# Interface substitutions in a nanobody against a pyridoxamine 5'-phosphate oxidase family protein

Target, a pyridoxamine 5'-phosphate oxidase family protein from Leptotrichiaceae: MDIKKEFETIMKDQAQIALATSVNDIPNVRITNFFYCGDSKALFFGSAKNSKKIEEFASNSHVAFTTVPKNESKYVRAQGIIKKSEKTVYDVKEAFVAKNPKMEFIIDNFGDNLDLFEIPLSEVTVTLENQEVHKLKL

Starting nanobody: QVQLQESGGGLVQAGGSLRLSCAASAAIEQLDVMGWYRQAPGKERAAAAAAFGNVDRPAADSVKGRFTISRDNAKNTVYLQMNSLKPEDTAVYYCAAWKFDGGQYDYWGQGTQVTVSS

Structure prediction before any mutation:
């Protein structure tokens, strides 16, 4: 069994994460679309400028997430330090569009109103269909 | 579930104006991508104008300068102002909305017919 390959498949095939934040011990969580870049070992997502979650990241950059499976029981969980990327959504447009075609219209017309965030990953937890749980160092 | 209802369509002479309304059954602030799409007979549905957050844009060069999207969040309503109408603007116009981040559904109205006579 190749846990790294299972991880990469989940990150490619699942479209959404539930992203958890915390400010002064009060948690919040929301669903966001994402893509994972194996070369940089980071998870990326775009956010509209002035969204409430950006204020939460600025207050506390420690986050956690789970991928959200649809018709399967496999998923990935991780913790990380979120940061605003030096890249723009235009720089990563192809990766976004490959995962969600609607992103082409949004980036082409509204890319200036989006910020790009990234979560560098070093260790993830992979849960497989037989309820096996594996930690994977990246 | 959000429901969208268009109104304001009808018959208008070329050069005229119409204002379409799209009433939402719930607060539209949480649906941060909104648009008007149109489908002429025998053609694919295409974007006419769209808004994301506080940014509004015409989506097609053929309507640039003639169509303006706006919204009134207090009334949960999105508008499409159509000026200098041409026969080629004849179509069924649909209001659509979705949440940019993490949304599961696109919401669509039933459509309103706009007919521009020469």
């Amino acid at each position: 069994m190749d846990i790294k390959k299972e991880f990469e498949t989940i990150m490619k095939d699942q479209a959404q994460i539930a992203l958890a934040t915390s400010v002064n011990d009060i948690p919040n969580v929301r669903i966001t679309n994402f893509f994972y870049c194996g070369d940089s070992k980071a998870l990326f997502f775009g956010s509209a400028k002035n969204s409430k979650k950006i204020e939460e990241f600025a207050s506390n950059s420690h986050v956690a997430f789970t991928t959200v499976p649809k018709n399967e029981s496999k998923y990935v969980r991780a913790q990380g330090i979120i940061k605003k990327s030096e890249k723009t959504v235009y720089d990563v447009k192809e990766a976004f569009v490959a995962k969600n075609p609607k992103m082409e219209f949004i980036i082409d017309n509204f890319g200036d109103n989006l910020d790009l965030f990234e979560i560098p990953l070093s260790e993830v937890t992979v849960t497989l269909e037989n309820q096996e749980v594996h930690k994977l160092k990246l | 579930q959000v429901q969208l209802q268009e109104s304001g369509g009808g018959l208008v002479q070329a050069g005229g104006s119409l204002r379409l309304s799209c009433a939402a059954s719930a607060a539209i602030e949480q649906l941060d991508v909104m648009g008007w799409y149109r489908q002429a007979p025998g053609k694919e549905r295409a974007a006419a104008a769209a808004a994301f957050g506080n940014v509004d844009r015409p989506a097609a060069d053929s309507v640039k300068g003639r169509f303006t999207i706006s919204r009134d969040n207090a009334k949960n309503t999105v508008y499409l102002q159509m000026n200098s109408l041409k026969p080629e603007d004849t179509a069924v116009y649909y209001c659509a909305a979705w949440k940019f981040d993490g949304g599961q559904y696109d919401y669509w109205g039933q459509g309103t017919q706009v007919t521009v006579s020469s």

The site combined a hydrophobic helical face (target Met103, Phe105, Ile106 and Phe110) with a polar patch (target Gln16, Thr32 and Asn33 on strands, Lys53 and Lys102 on helices). CDR2 lay against the helical face, while CDR3 reached both regions.

Nothing was measured in the laboratory: all structures and effects were computed predictions. Numbering is sequential along each chain, not by an antibody scheme, and residues belong to the binder unless labelled as the target's. Each mutant was compared with its template, the best design so far.

## N54D, A59K, G102S, G103K

This mutant was predicted to bind far less tightly than the starting template. Ala59 had rested on target Phe105, and the Gly102 backbone had hydrogen-bonded to target Gln16. Charge beside an aromatic ring or lost glycine flexibility may have been responsible, but the mutant could not be placed reliably.

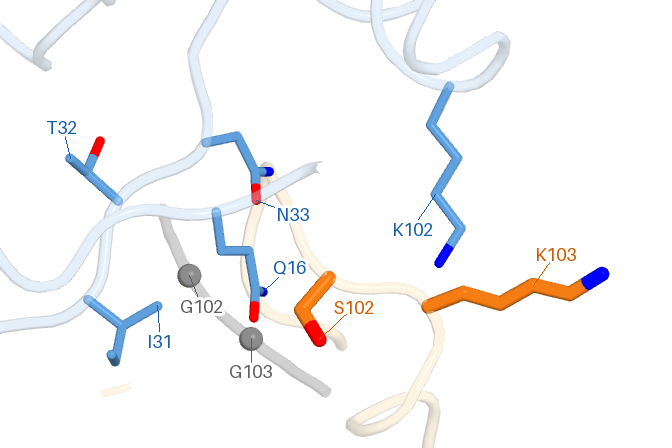
G102S and G103K laid onto the template's pose near target Gln16 and Asn33, with old side chains gray, new ones orange and target residues blue. Only one of the repeated predictions is pictured each time, with dashes for its possible hydrogen bonds; only those that persist from model to model count as bonds in the text.

## F100V, G103P

For this mutant, the modelled interface bound worse. Phe100 had lain against target Gly46, Met103, Ile106 and Leu114, whereas Gly103 had only grazed target Gln16. Valine offers less hydrophobic surface and proline restricts the backbone, but no dependable complex showed which mattered.

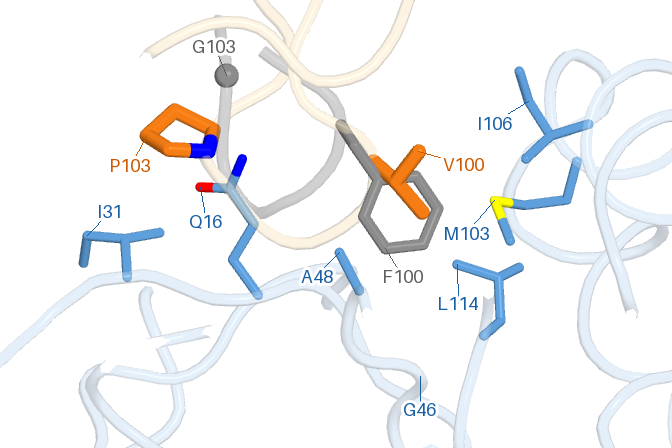
F100V and G103P with target Gln16, Met103, Ile106 and Leu114.

## P58A, F100V, G102R

Benchmarked against the template, this mutant ranked higher for predicted binding and replaced it. Unlike Pro58, Ala58 engaged target Phe105, Asn109 and Phe110. Framework Ala47 also reached target Phe105, and Asp56 met target Phe110 and hydrogen-bonded to target Asn113. This coverage of the helix plausibly outweighed the reduced reach of Val100, which kept only target Met103 and Leu114, and the like charges of Arg102 and nearby target Arg30.

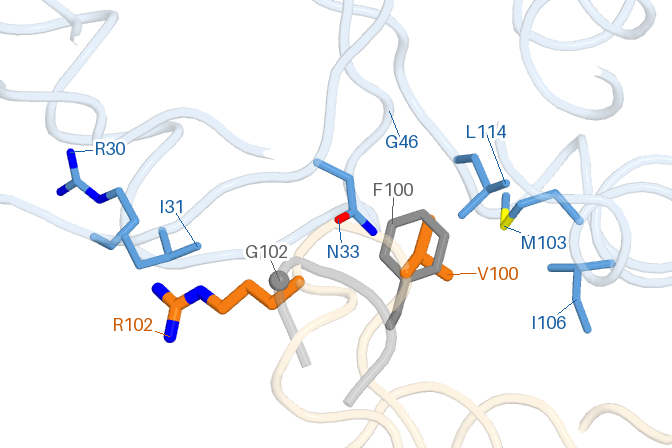
F100V and G102R with target Arg30, Met103 and Leu114.

## G103P, Q104D

When these substitutions were introduced, predicted binding improved, and both were carried forward. Where glycine had made only glancing contact, Pro103 nestled against target Asn33, Asn100 and Met103, and its backbone hydrogen-bonded to target Lys102. Gln104 had leaned on target Ile31, whereas Asp104 hydrogen-bonded to target Gln16, Asn33 and Asn100, whose amides suit a carboxylate. Val100 and Pro103 had fared worse together earlier, so their value apparently depended on the surrounding sequence.

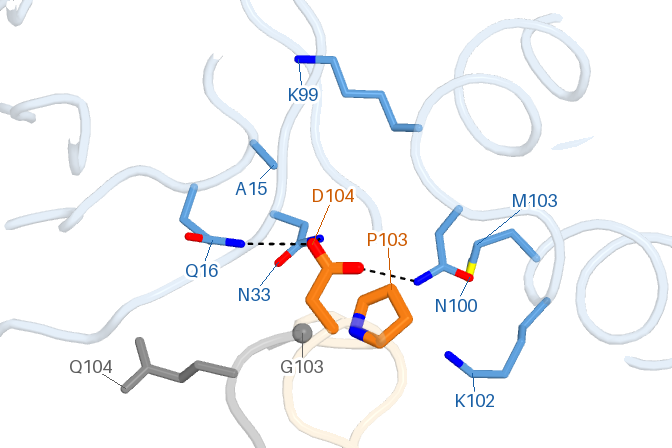
G103P and Q104D with target Gln16, Asn33, Asn100 and Lys102.

## D56Y, D104G

This pair seemed to hurt predicted binding severely. Tyr56 preserved the contacts with target Phe110 and Asn113, but Gly104 lost the aspartate's hydrogen bonds, and Pro103 disengaged from target Asn100 and Lys102. Position 104 was therefore the likelier cause.

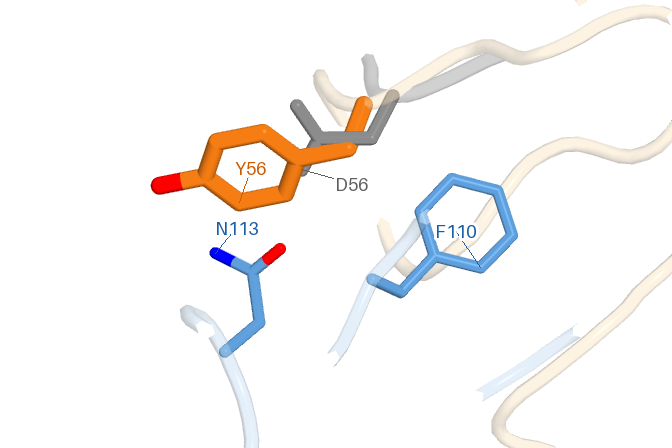
D56Y with target Phe110 and Asn113.

## F52Y, P103D, D104E, Y105L

Taken as a whole, this mutant was expected to bind far less tightly than the template. Tyr52 kept the phenylalanine's contacts, and Asp103 hydrogen-bonded to target Asn33 and Asn100 in place of the proline's packing. Glu104 merely rested on target Gln16, suggesting that charge alone was insufficient there. Leu105 lost the tyrosine's contacts with target Gln16 and Ile31.

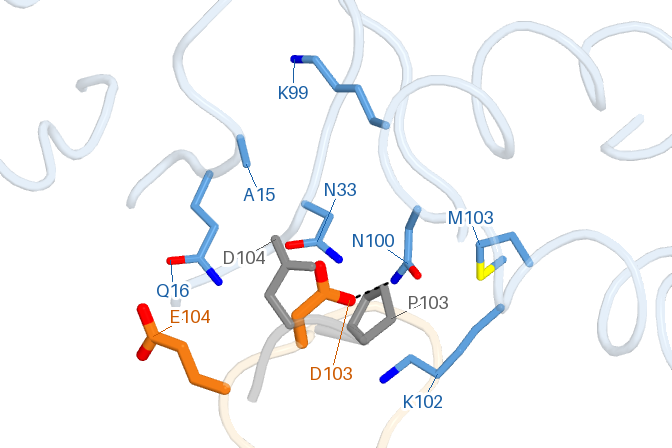
P103D and D104E with target Gln16, Asn33 and Asn100.

## R57K, R102W

With these substitutions, the modelled interface bound far worse. Position 57 remained peripheral, while Trp102 gave up the arginine's packing against target Ile31. Pro103 lost target Asn100 and Met103, and Asp104 its bond to target Asn33, suggesting that the bulky indole displaced the loop.

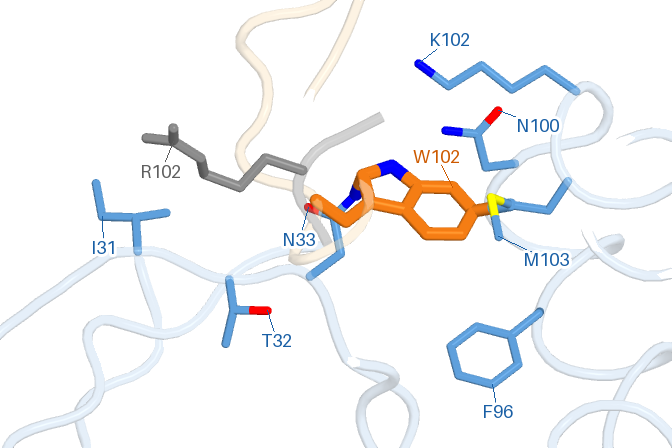
R102W with target Ile31, Asn33, Asn100 and Met103.

## A50T, D56N, P103A, D106Y

Against the template, this mutant ranked far lower for predicted binding. Thr50 stayed on target Phe105 and Phe110, but Asn56 lost the hydrogen bond to target Asn113. Ala103 shed nearly all the proline's contacts, and Tyr106 removed the salt bridge to target Lys102, probably loosening CDR3.

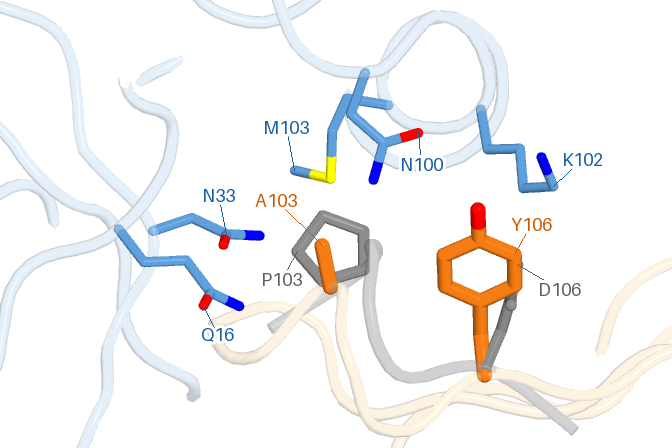
P103A and D106Y with target Asn33, Asn100 and Lys102.

## A59L, W98D, D104Y, Y105M

Introducing this set greatly weakened predicted binding and left no credible pose. Trp98 had covered target Lys102 and Ile106, a role for which a short, charged aspartate seems poorly suited. Removing the Asp104 carboxylate and the Tyr105 ring may have compounded the loss.

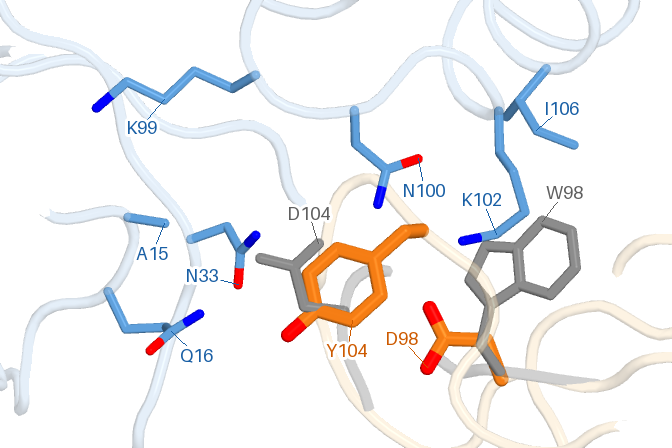
D104Y and W98D laid onto the template's pose near target Gln16, Asn33, Lys102 and Ile106.

## Q30S, F52L, R57T, K99N

These substitutions seemed to help predicted binding, and the mutant became the template. Leu52 retained target Phe110 and Leu114 but released target Asn113. Position 57 still only brushed target Phe110, and positions 30 and 99 made no persistent contact. Elsewhere, Val100 gained packing with target Ser47, Asp101 with target Lys53, and Asp104 with target Asn33. CDR3 may thus have seated more closely, although no single substitution could be credited.

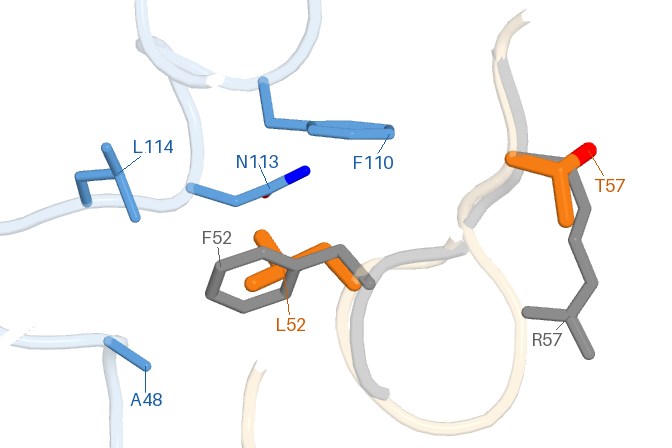
F52L and R57T with target Phe110, Asn113 and Leu114.

## L52M, D56E, D101T, D104R

This mutant was predicted to bind far less tightly than the new template, and its placement was uncertain. Asp101 had formed a salt bridge with target Lys53, which threonine cannot make. Arg104 put a long, positive side chain where a short acid had bonded to the target's amides, probably adding to the penalty.

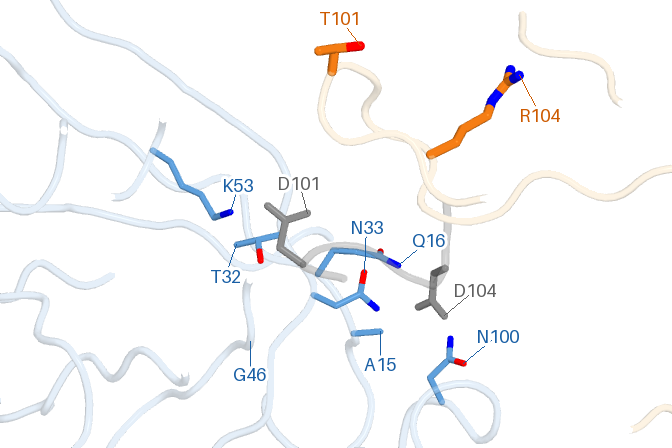
D101T and D104R laid onto the template's pose near target Gln16, Asn33 and Lys53.

## D32Y, D56Y, D104V, Y105T

For this mutant, the computed interface bound far worse, with no trustworthy geometry. Asp32 had touched target Ala48, and Asp56 target Phe110 and Asn113. Likelier liabilities were Val104, whose side chain cannot hydrogen-bond, and Thr105, which lacks the ring that had covered target Gln16 and Ile31.

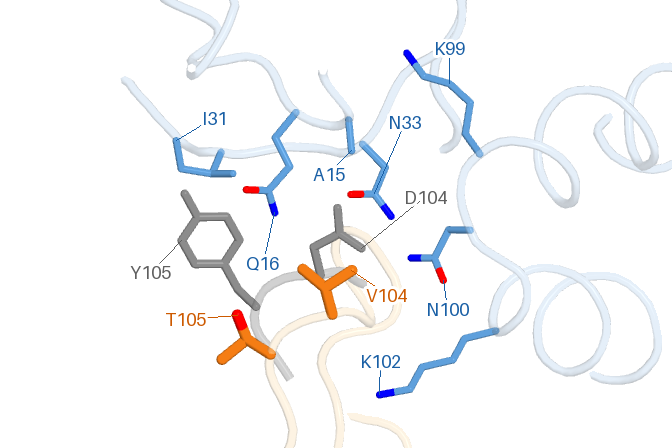
D104V and Y105T with target Gln16, Ile31, Asn33 and Asn100.

## A59V, W98E, P103Y, D104G

Compared with the template, this mutant ranked far lower for predicted binding and could not be positioned with confidence. Ala59 had been marginal, but Trp98, Pro103 and Asp104 had tied CDR3 to both the helix and the polar patch. Replacing them together presumably removed too much of that anchorage.

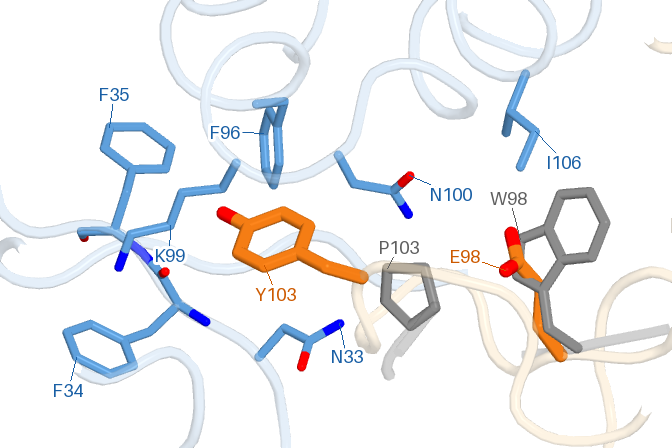
P103Y and W98E with target Asn33, Asn100 and Ile106.

## L52F, D56P, V100A, R102Y

When these substitutions entered the template, predicted binding weakened sharply. Phe52 added contacts with target Ala48 and Asn113, and Tyr102 with target Ile31 and Thr32. However, Pro56 lost the bond to target Asn113, Ala100 left target Ser47 and scarcely reached target Leu114, and the CDR3 aspartates lost packing. The added aromatic contacts apparently could not offset a looser CDR3.

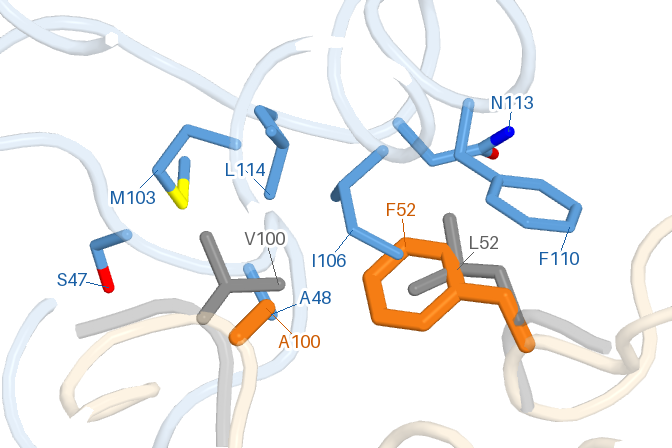
L52F and V100A with target Ser47, Ala48, Phe110 and Leu114.

## D56L, T57Y, V100S

This combination appeared to hurt predicted binding. Leu56 touched target Phe110 and Asn113 without hydrogen-bonding, and Tyr57 remained peripheral. Ser100 lost target Ser47 and Leu114, and Val33 lost target Ile106. Like alanine, serine may have been too small for position 100.

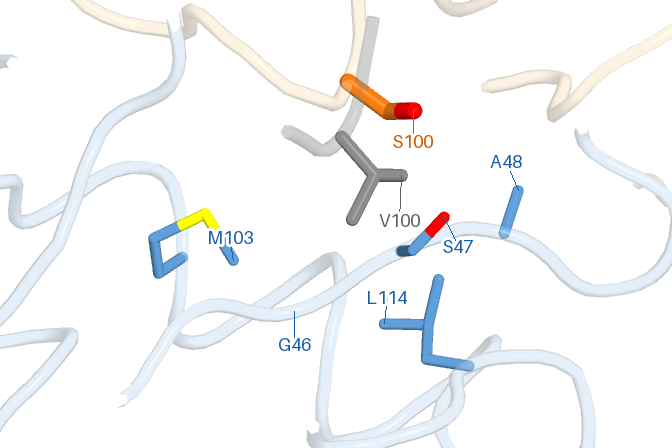
V100S with target Ser47, Ala48 and Leu114.

## L52M, D56G, T57S, W98Y

Taken together, these substitutions were expected to give weaker binding than the template. Met52 added target Ala48, Ser57 stayed marginal, and Tyr98 kept target Lys102 and Ile106. Gly56 lost the bond to target Asn113, and Asp104 its packing against target Asn33. These modest changes did not identify a cause.

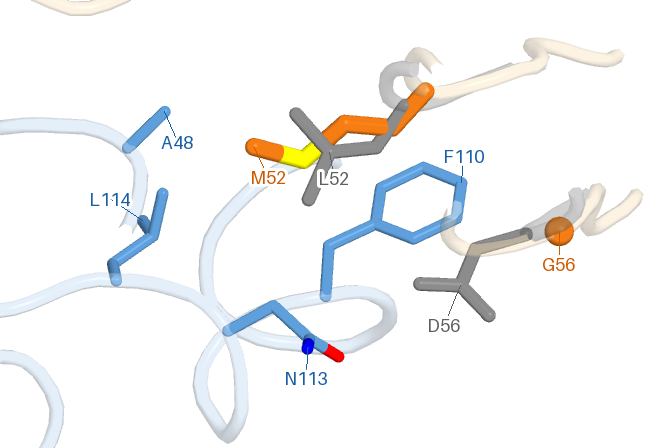
L52M and D56G with target Ala48, Phe110, Asn113 and Leu114.

## G53R, N54G, D56G

For this mutant, the modelled interface bound about as well, and the template was retained. Positions 53 and 54 stayed out of steady contact. Gly56 lost the bond to target Asn113 and most contact with target Phe110, while Val55 gained target Asn113. Asp56 therefore seemed dispensable, at least in this setting.

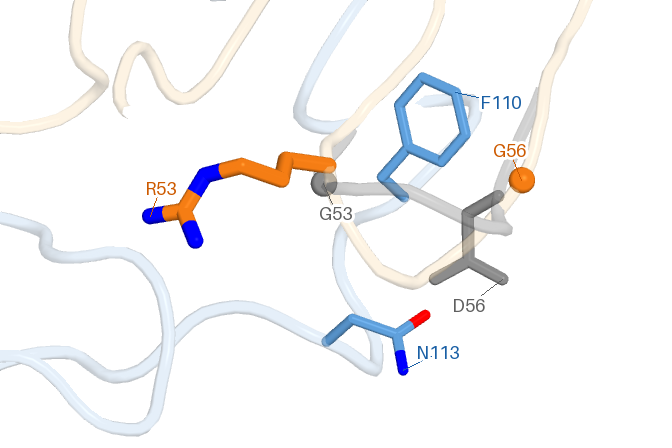
D56G and G53R with target Phe110 and Asn113.

## V33F, A51M, D104P, Y105S

Benchmarked against the template, this mutant ranked far lower for predicted binding. Phe33 kept target Ile106 and added target Phe110 and Leu114, while Met51 remained marginal. Pro104 lost all steady contact, and Ser105 exchanged the tyrosine's packing for a backbone bond to target Lys102, which Pro103 lost. Extra hydrophobic contact seemingly could not replace the polar network.

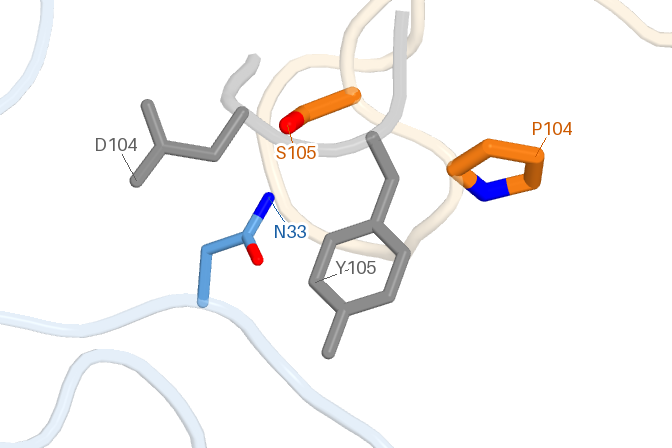
D104P and Y105S near target Asn33, with the template laid onto the mutant's pose.

## The final design and what the predictions favored

The best design carried Q30S, F52L, R57T, P58A, K99N, F100V, G102R, G103P and Q104D. It ranked far above the start for predicted binding, with a confidently modelled interface.

Final nanobody: QVQLQESGGGLVQAGGSLRLSCAASAAIESLDVMGWYRQAPGKERAAAAAALGNVDTAAADSVKGRFTISRDNAKNTVYLQMNSLKPEDTAVYYCAAWNVDRPDYDYWGQGTQVTVSS

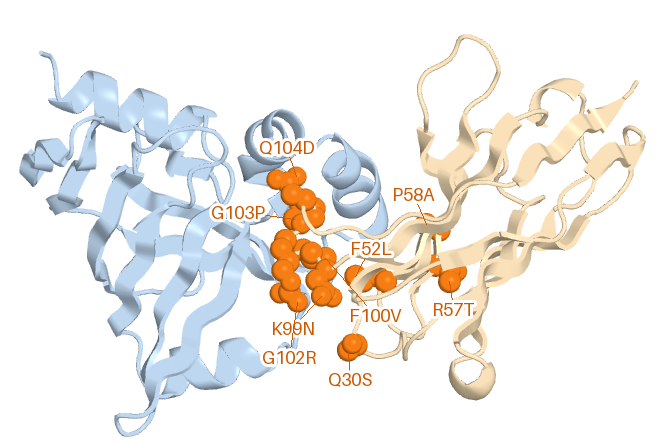
The final complex, with the target pale blue, the binder pale orange and side chains that differ from the start as orange spheres.

Because substitutions always came in groups, preferences at single positions remained inferences. At the polar patch, the predictions favored a rigid Pro103 followed by a short acid, Asp104, bonded to target Gln16, Asn33 and Asn100. Every mutant that replaced either fared far worse. Around them, the favored arrangement had acids at 101 and 106 for target Lys53 and Lys102, respectively, and aromatic Tyr105 over target Gln16 and Ile31.

On the hydrophobic face, the predictions favored a large aromatic, Trp98, against target Lys102 and Ile106, and medium aliphatic side chains, Leu52 and Val100, around target Leu114. Small residues (Val33, Ala47, Ala50 and Ala58) covered the helix, while positions 53, 54 and 56 appeared more tolerant. The predictions argued against acids at 98, alanine or serine at 100, aromatics at 102, and any added packing that came at the expense of the CDR3 hydrogen bonds.